# Nanobody design against a Bacteroidota helix-turn-helix domain protein

A glutamate that accepts a hydrogen bond from the starting nanobody's CDR3 backbone marks this mostly helical site on a helix-turn-helix domain protein from Bacteroidota. All structures and binding outcomes here are computed, and none is measured.

Target: MSKIKEPTYEDVRKELSEEEIVESFVFRSTMTAEERKQADEEFRKLRFERLKEMSDEQILQSELMRMKLLMKDYFNQSEFMASYSFSSQLKQYIGLLKKSSTDFAADLDIHKTKLSRILNDKESPNLELMYRLEHHSNNMIPATYWYRLHSRKLEEDIKLDTEKRAVEYKRVKNKLTFKKSA

Starting nanobody: QVQLVESGGGLVQAGGSLRLSCAASGADFPILSMTWFRQAPGKEREFVAAVAPFDGYTTYLPSVKGRFTISRDNAKNTVYLQMSSLKPEDTAVYYCGGSYLYFAYRPEKVDYWGQGTQVTVSS

A model of the two together, with the target as the first chain:
Amino acid sequence: MSKIKEPTYEDVRKELSEEEIVESFVFRSTMTAEERKQADEEFRKLRFERLKEMSDEQILQSELMRMKLLMKDYFNQSEFMASYSFSSQLKQYIGLLKKSSTDFAADLDIHKTKLSRILNDKESPNLELMYRLEHHSNNMIPATYWYRLHSRKLEEDIKLDTEKRAVEYKRVKNKLTFKKSA
Amino acid sequence: QVQLVESGGGLVQAGGSLRLSCAASGADFPILSMTWFRQAPGKEREFVAAVAPFDGYTTYLPSVKGRFTISRDNAKNTVYLQMSSLKPEDTAVYYCGGSYLYFAYRPEKVDYWGQGTQVTVSS
Repeated sequence: MSKIKEPTYEDVRKELSEEEIVESFVFRSTMTAEERKQADEEFRKLRFERLKEMSDEQILQSELMRMKLLMKDYFNQSEFMASYSFSSQLKQYIGLLKKSSTDFAADLDIHKTKLSRILNDKESPNLELMYRLEHHSNNMIPATYWYRLHSRKLEEDIKLDTEKRAVEYKRVKNKLTFKKSA
Repeated sequence: QVQLVESGGGLVQAGGSLRLSCAASGADFPILSMTWFRQAPGKEREFVAAVAPFDGYTTYLPSVKGRFTISRDNAKNTVYLQMSSLKPEDTAVYYCGGSYLYFAYRPEKVDYWGQGTQVTVSS
């Protein structure tokens, strides 16, 4: 699958189905600022009318693609953001489905208590859950994206964890030492 | 689970301004798209404006673009609708909504509703 190179990420993530995103036109770089403003308004008007007539399946597909593209944009940034934690994005995913958490847990073959603990950051997700999420979305959101969300949270937790660090430092013997440079 | 409470409605002269507020409770506010809808007497509930989670992208009903501004403050769990250049046809009950859909332009796609606040624009 070829990468999308020319419509801005913002244009793509707000308005187009997966198929339309892949086939999106290159149009911004050849326009004046005023032409771009008018084209953006026309595009928003057309999008507004189109979205009012979309089927539930088309809406869900569009929303999942947007969720994926927002994650991809986040991965290109360096800073952890709490709204992009695994649990926050899983809440978003479940909310898109218009399903109860109990029904969703059954769909993934996990206990509702385990799902609740993961959603409330009381238990870390495992790879098995990430594979089930990937399959559940019909590969719209890969397991590697779910993993990267979790991985960034863990890295942030490590950066901020002064207490556990202090405890574990005390257990180390014979810490390496190096000469200072002159 | 999410509760929404609107305020700031009232009577205003044509050409005037009004700011609506919607206070939200619940942990999901940061991931919700926050919306304003309105309902004039005898009409169906109509989309007015939305502000997306994460990137804060805003969308407006074409007839209010340039006159209304939606904004959100995630620290206060509040969404605002600043209305200016008000017209008699803007008279309606204004409802705050929250949706997990990024583009919830139809009322049946909204997950949470407030009670509504009346806006009346006299000529």

Numbering is sequential along each chain, with no antibody scheme. Substitutions are always in the binder, and each variant is built on and compared with the reference, the best design so far. At the start, CDR3 meets target Glu63 and its surroundings, CDR2 reaches target Tyr84 and Gln92, and the framework rests on target Phe48.

1. Asp28→Ile in CDR1 with Tyr57→Leu in CDR2 gives a large predicted loss. Asp28 only grazes target Lys91 in the reference, while Tyr57 lies against target Lys14. The variant cannot be placed reliably, and these modest contacts do not reveal which substitution is responsible.

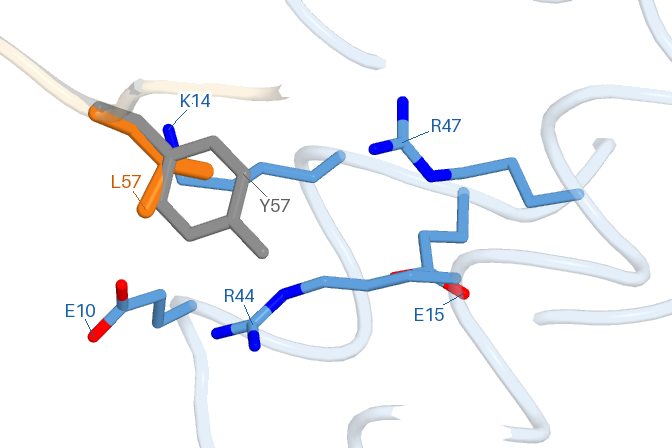
Tyr57→Leu overlaid on the reference pose near target Lys14 and Arg47, with the old side chain gray, the new one orange and target residues blue. Only one of the repeated predictions is pictured each time, with dashes for its possible hydrogen bonds; the description keeps to bonds found in a majority of the models.

2. Tyr102→Phe with Asp111→His, both in CDR3, is predicted to be beneficial. Phe102 keeps the backbone hydrogen bond to target Glu63 and the packing on target Arg66, and adds target Phe25. His111 trades a salt bridge with target Lys98 for a hydrogen bond to the backbone of target Gly95. Elsewhere, binder Asp55 gains a salt bridge with target Arg66. The credit cannot be divided, and both substitutions enter the reference.

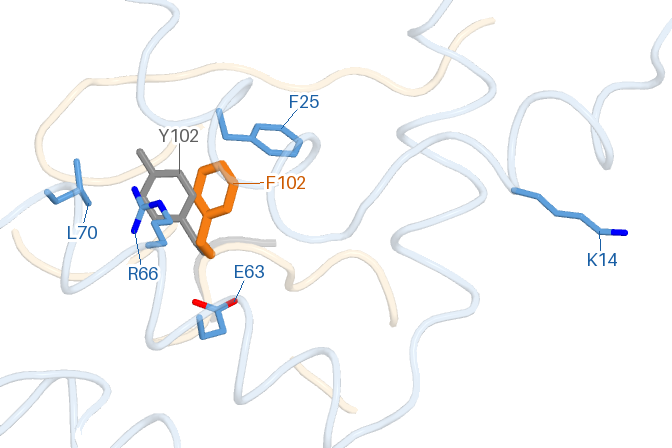
Tyr102→Phe with target Phe25, Glu63 and Arg66.

3. Tyr57→Leu with Arg106→Met in CDR3 is strongly disfavored by the calculation. In the current reference, Tyr57 touches target Phe25 and Arg28 and hydrogen-bonds to target Arg47. Arg106 bonds to the backbone of target Met54 and pairs with target Asp56. Neither replacement can supply those polar interactions, which may be why no dependable pose emerges.

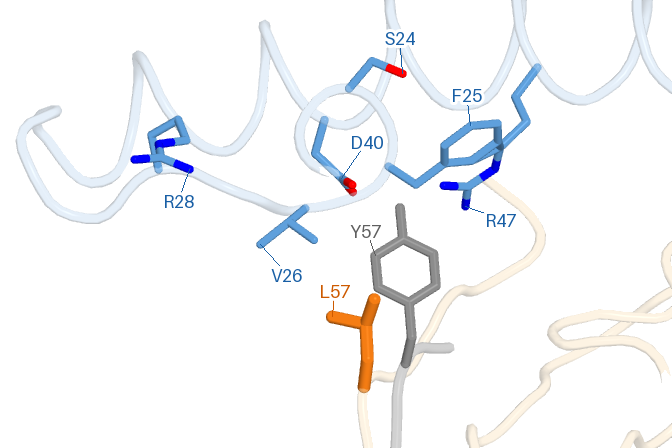
Tyr57→Leu with target Phe25, Arg28 and Arg47.

4. Asp55→Gly in CDR2 is predicted to be severely deleterious. The salt bridge to target Arg66 goes with the side chain, and the binder has no settled position. This single substitution suggests that the charge pair matters, although glycine may also loosen the loop.

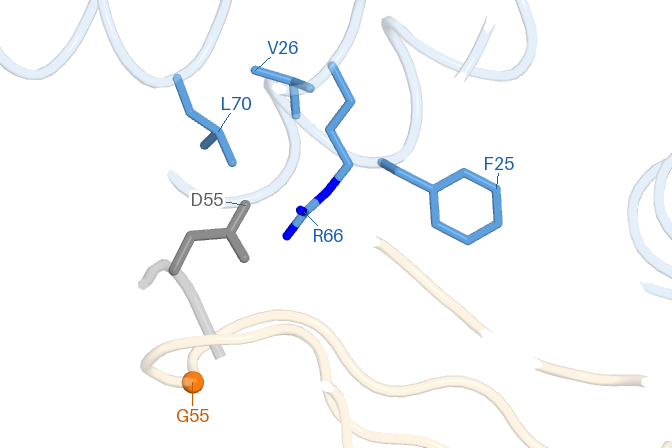
Asp55→Gly overlaid on the reference pose, with target Arg66 and Leu70.

5. Tyr105→Phe in CDR3 brings a predicted gain. Both rings lie on target Leu51, and binder Arg106 gains a hydrogen bond to the backbone of target Lys52. A ring without a hydroxyl plausibly suits the nonpolar leucine better. Phe105 is carried forward.

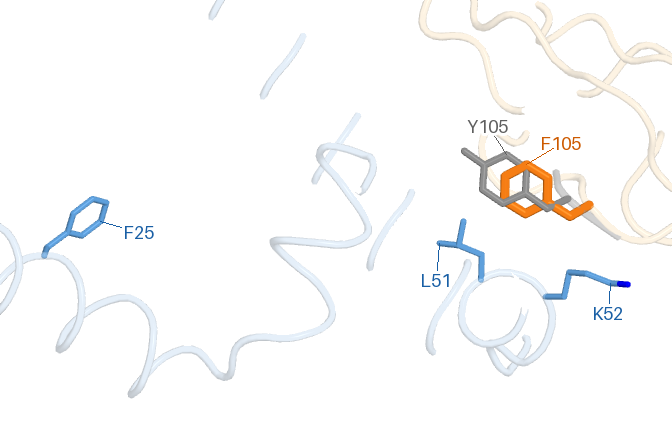
Tyr105→Phe with target Leu51 and Lys52.

6. Asp28→Val with Phe103→His in CDR3 is predicted to be highly damaging. Asp28 has no consistent partner in this reference, whereas Phe103 nestles against target Met54, Ile59, Ser62 and Glu63, bonding to the last through its backbone. The variant's placement is uncertain. A polar imidazole against methionine and isoleucine is the likelier cause, but it is not tested alone.

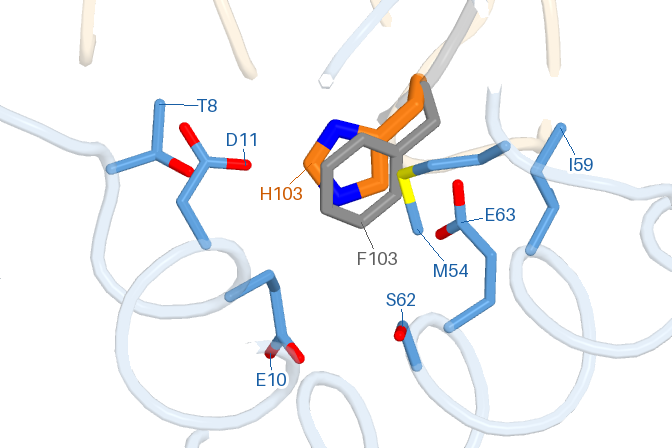
Phe103→His overlaid on the reference pose, with target Met54, Ile59, Ser62 and Glu63.

7. Phe102→Tyr, a reversion, produces a predicted loss. The backbone bond to target Glu63 and the packing on target Arg66 both survive, so the contacts do not explain the difference. Phe102 stays.

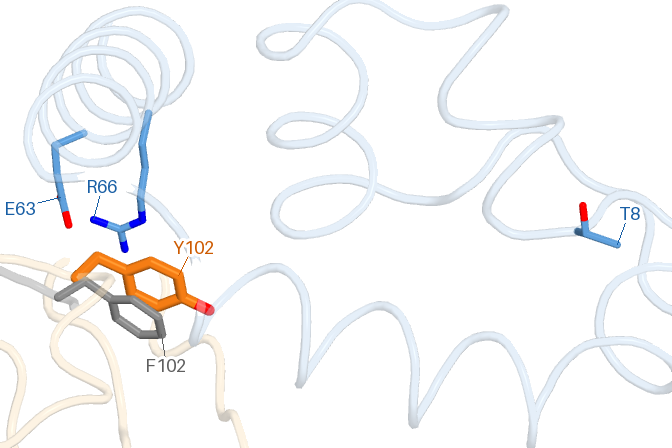
Phe102→Tyr with target Glu63 and Arg66.

8. For Ala52→Gly in CDR2 with Tyr100→His in CDR3, the predicted loss is large. Ala52 only brushes target Arg66, while Tyr100 covers target Gly95 and bonds through its backbone to target Gln92. No reliable complex is obtained. A glycine leaves room on a helix for a broad ring, which histidine may fill less well, though a more flexible CDR2 could also contribute.

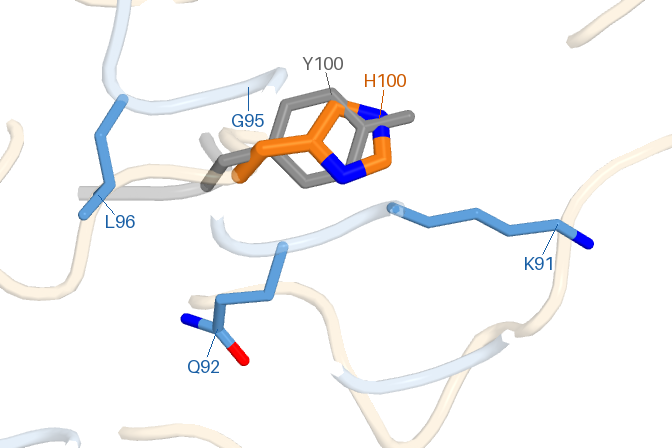
Tyr100→His overlaid on the reference pose, with target Gln92 and Gly95.

9. Tyr100→Asp with Lys109→Ser in CDR3 is heavily disfavored by the calculation. The pair removes both the ring over target Gly95 and a lysine that pairs with target Asp56 and leans on target Ile59. Relieving the like-charge approach of Lys109 to target Lys98 apparently does not compensate, and the pose is left undetermined.

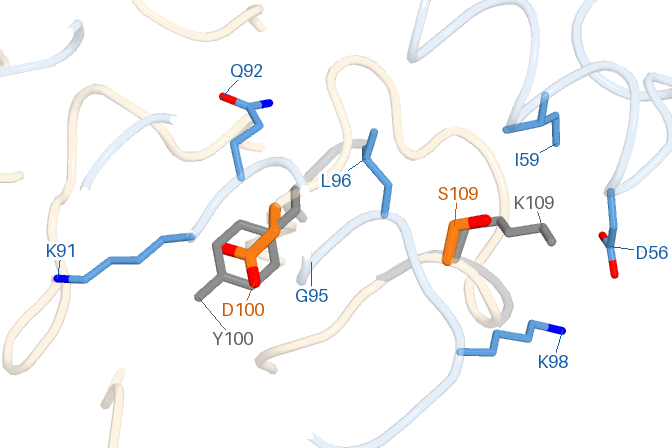
Tyr100→Asp and Lys109→Ser overlaid on the reference pose, with target Asp56, Gly95 and Lys98.

10. Leu101→Glu with Lys109→Leu, both in CDR3, is predicted to be very damaging. Leu101 sits against target Glu63 and Leu96, so a glutamate there would face a like charge and a nonpolar side chain. Leu109 cannot form the salt bridge to target Asp56. Either could account for the lack of a convincing pose.

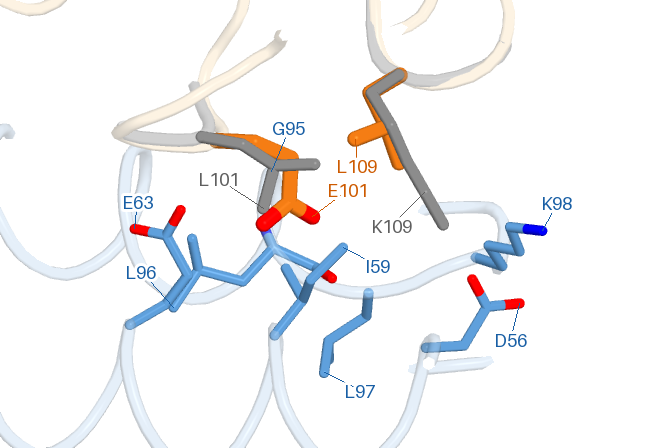
Leu101→Glu and Lys109→Leu overlaid on the reference pose, with target Asp56, Glu63 and Leu96.

11. Phe103→Leu is predicted to be advantageous. Leucine retains target Met54 and Ile59 and the backbone bond to target Glu63, while giving up packing on target Ser62 and Glu63. Binder Ile31 in CDR1 gains target Ser83 and Ser88. The smaller, still hydrophobic side chain may let the binder seat more closely, and Leu103 joins the reference.

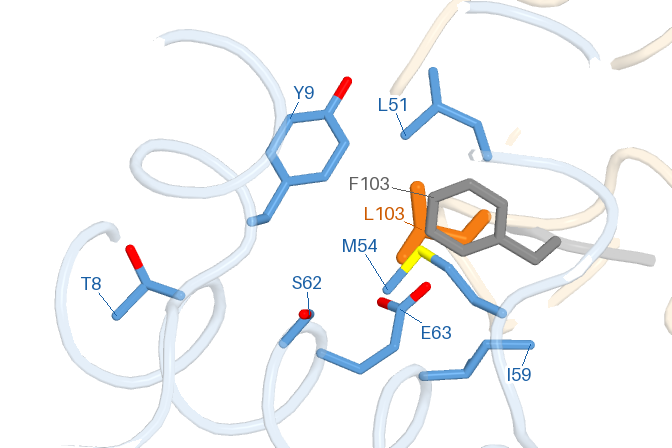
Phe103→Leu with target Met54, Ile59 and Glu63.

12. Ser33→Thr in CDR1 with Phe54→Tyr in CDR2 is favored by the calculation. Tyr54 keeps the packing on target Leu70, Ser83 and Tyr84 and adds hydrogen bonds to target Gln89 and Gln92. Binder Ile31 also gains a backbone bond to target Gln92. Position 33 has no regular target contact before or after, so the new hydroxyl is the more obvious explanation, although an indirect effect of Thr33 is possible. Both are kept.

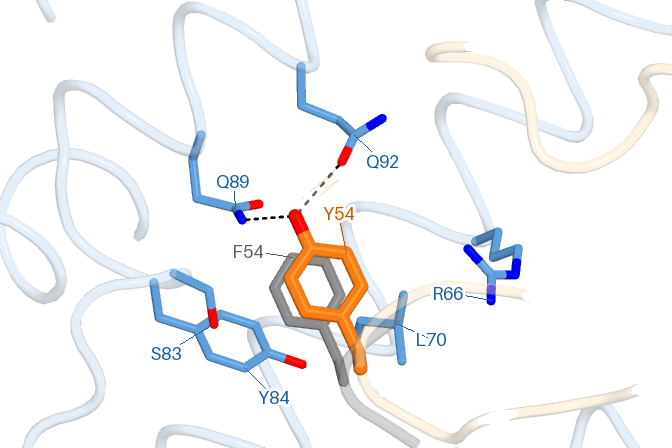
Phe54→Tyr with target Leu70, Tyr84, Gln89 and Gln92.

13. Ile31→Trp with Asp55→Met leads to a large predicted loss. Ile31 fits among target Ser83, Ser88, Lys91 and Gln92, where tryptophan may be too bulky. Methionine removes the charge pair with target Arg66, as glycine does in variant 4. The binder finds no well-defined position, and the two effects cannot be separated.

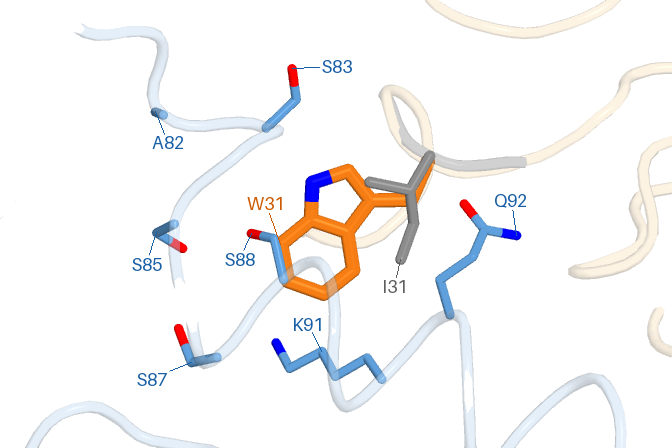
Ile31→Trp overlaid on the reference pose, with target Ser83, Ser88, Lys91 and Gln92.

14. Tyr57→Ser is predicted to be neutral. By this stage Tyr57 has no persistent target contact, and serine only skims target Arg66. The ring seems dispensable in this background, which cautions against blaming position 57 alone for variants 1 and 3. The reference keeps Tyr57.

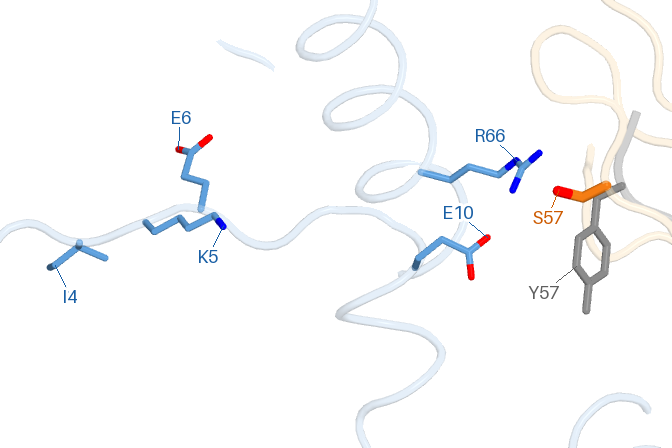
Tyr57→Ser with target Glu10 and Arg66.

15. Tyr54→Met with Leu103→Asn is predicted to be strongly deleterious. Met54 of the binder still touches target Ser83 and Tyr84, but loses target Leu70 and both glutamine hydrogen bonds. Asn103 adds a hydrogen bond to target Glu63 yet abandons target Met54 and Ile59. The extra bond apparently cannot offset what is lost at the two positions.

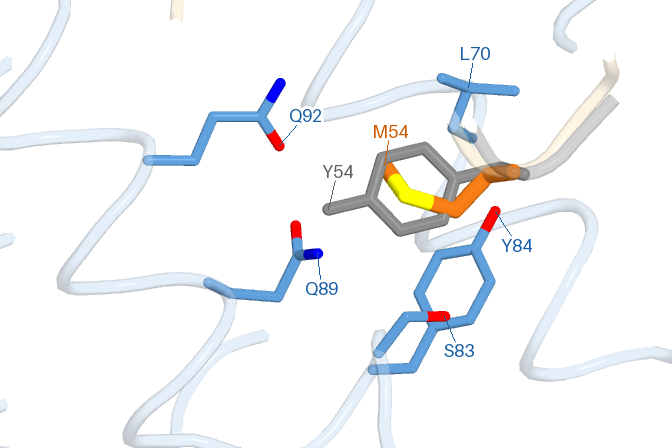
Tyr54→Met with target Leu70, Tyr84, Gln89 and Gln92.

16. Tyr100→Asp on its own gives a large predicted loss. Aspartate preserves the backbone bond to target Gln92 and still touches target Gly95, but binder Ile31 loses its contacts with target Ser83 and Gln92. The ring may therefore help hold CDR1 against the target, a role that a small, charged side chain would fill poorly.

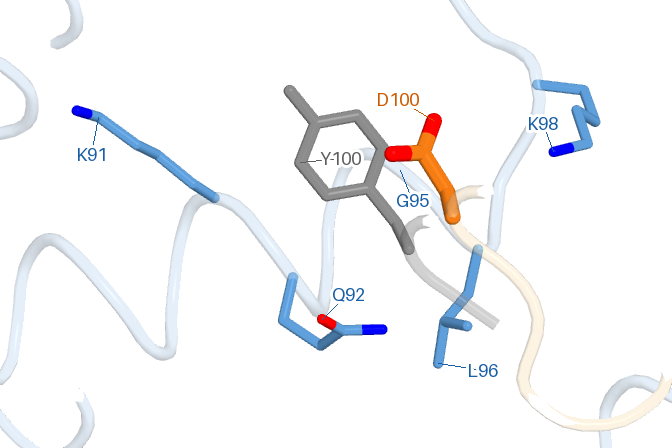
Tyr100→Asp with target Lys91, Gln92 and Gly95.

17. Phe102→Tyr, in the current background, is predicted to be tolerated, with essentially no change. Either ring lies on target Arg66 with its backbone bonded to target Glu63. Taken with variant 7, this suggests that the preference for phenylalanine depends on context. Phe102 remains.

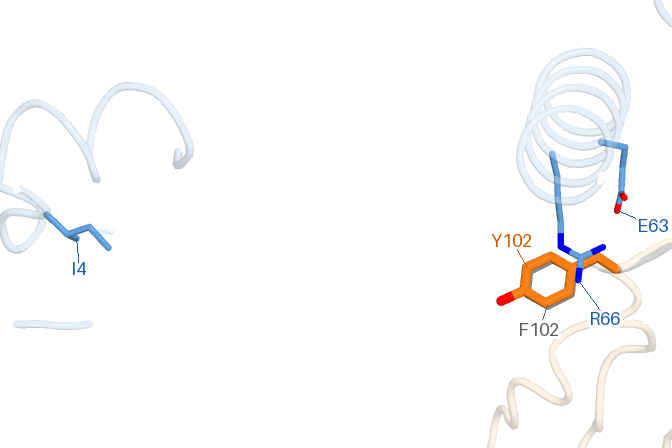
Phe102→Tyr with target Ile4, Glu63 and Arg66.

The best design overall is variant 12, which carries Ser33→Thr, Phe54→Tyr, Tyr102→Phe, Phe103→Leu, Tyr105→Phe and Asp111→His. It shows a large predicted gain over the start, and its interface is modelled with confidence.

Final nanobody: QVQLVESGGGLVQAGGSLRLSCAASGADFPILTMTWFRQAPGKEREFVAAVAPYDGYTTYLPSVKGRFTISRDNAKNTVYLQMSSLKPEDTAVYYCGGSYLFLAFRPEKVHYWGQGTQVTVSS

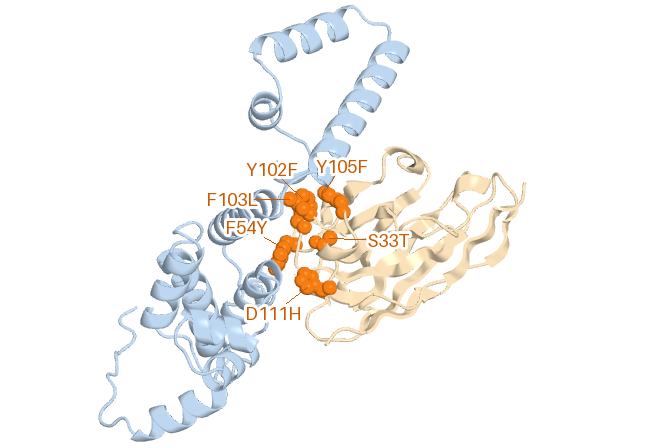
The final complex, with the target pale blue, the binder pale orange and side chains that differ from the start as orange spheres.

Against this target, the predictions favor a largely hydrophobic CDR3 whose backbone bonds to target Glu63 and Gln92. The preferred binder residues are tyrosine at 100 over target Gly95, leucine at 101 beside target Leu96, an aromatic ring at 102 on target Arg66, leucine at 103 against target Met54 and Ile59, and phenylalanine at 105 on target Leu51. Outside CDR3, they favor Tyr54 reaching target Gln89 and Gln92, a compact Ile31, and Asp55 paired with target Arg66. Binder Arg106 and Lys109 complement target Asp56, while the untested framework residues Phe47, Leu61 and Pro62 cover target Phe48.

The clearest things to avoid, each predicted to be damaging alone, are stripping the acidic side chain from binder position 55 and placing aspartate at 100. Paired substitutions also argue, less directly, against polar side chains at 101 and 103, extra bulk at 31, and removing the positive charges at 106 and 109.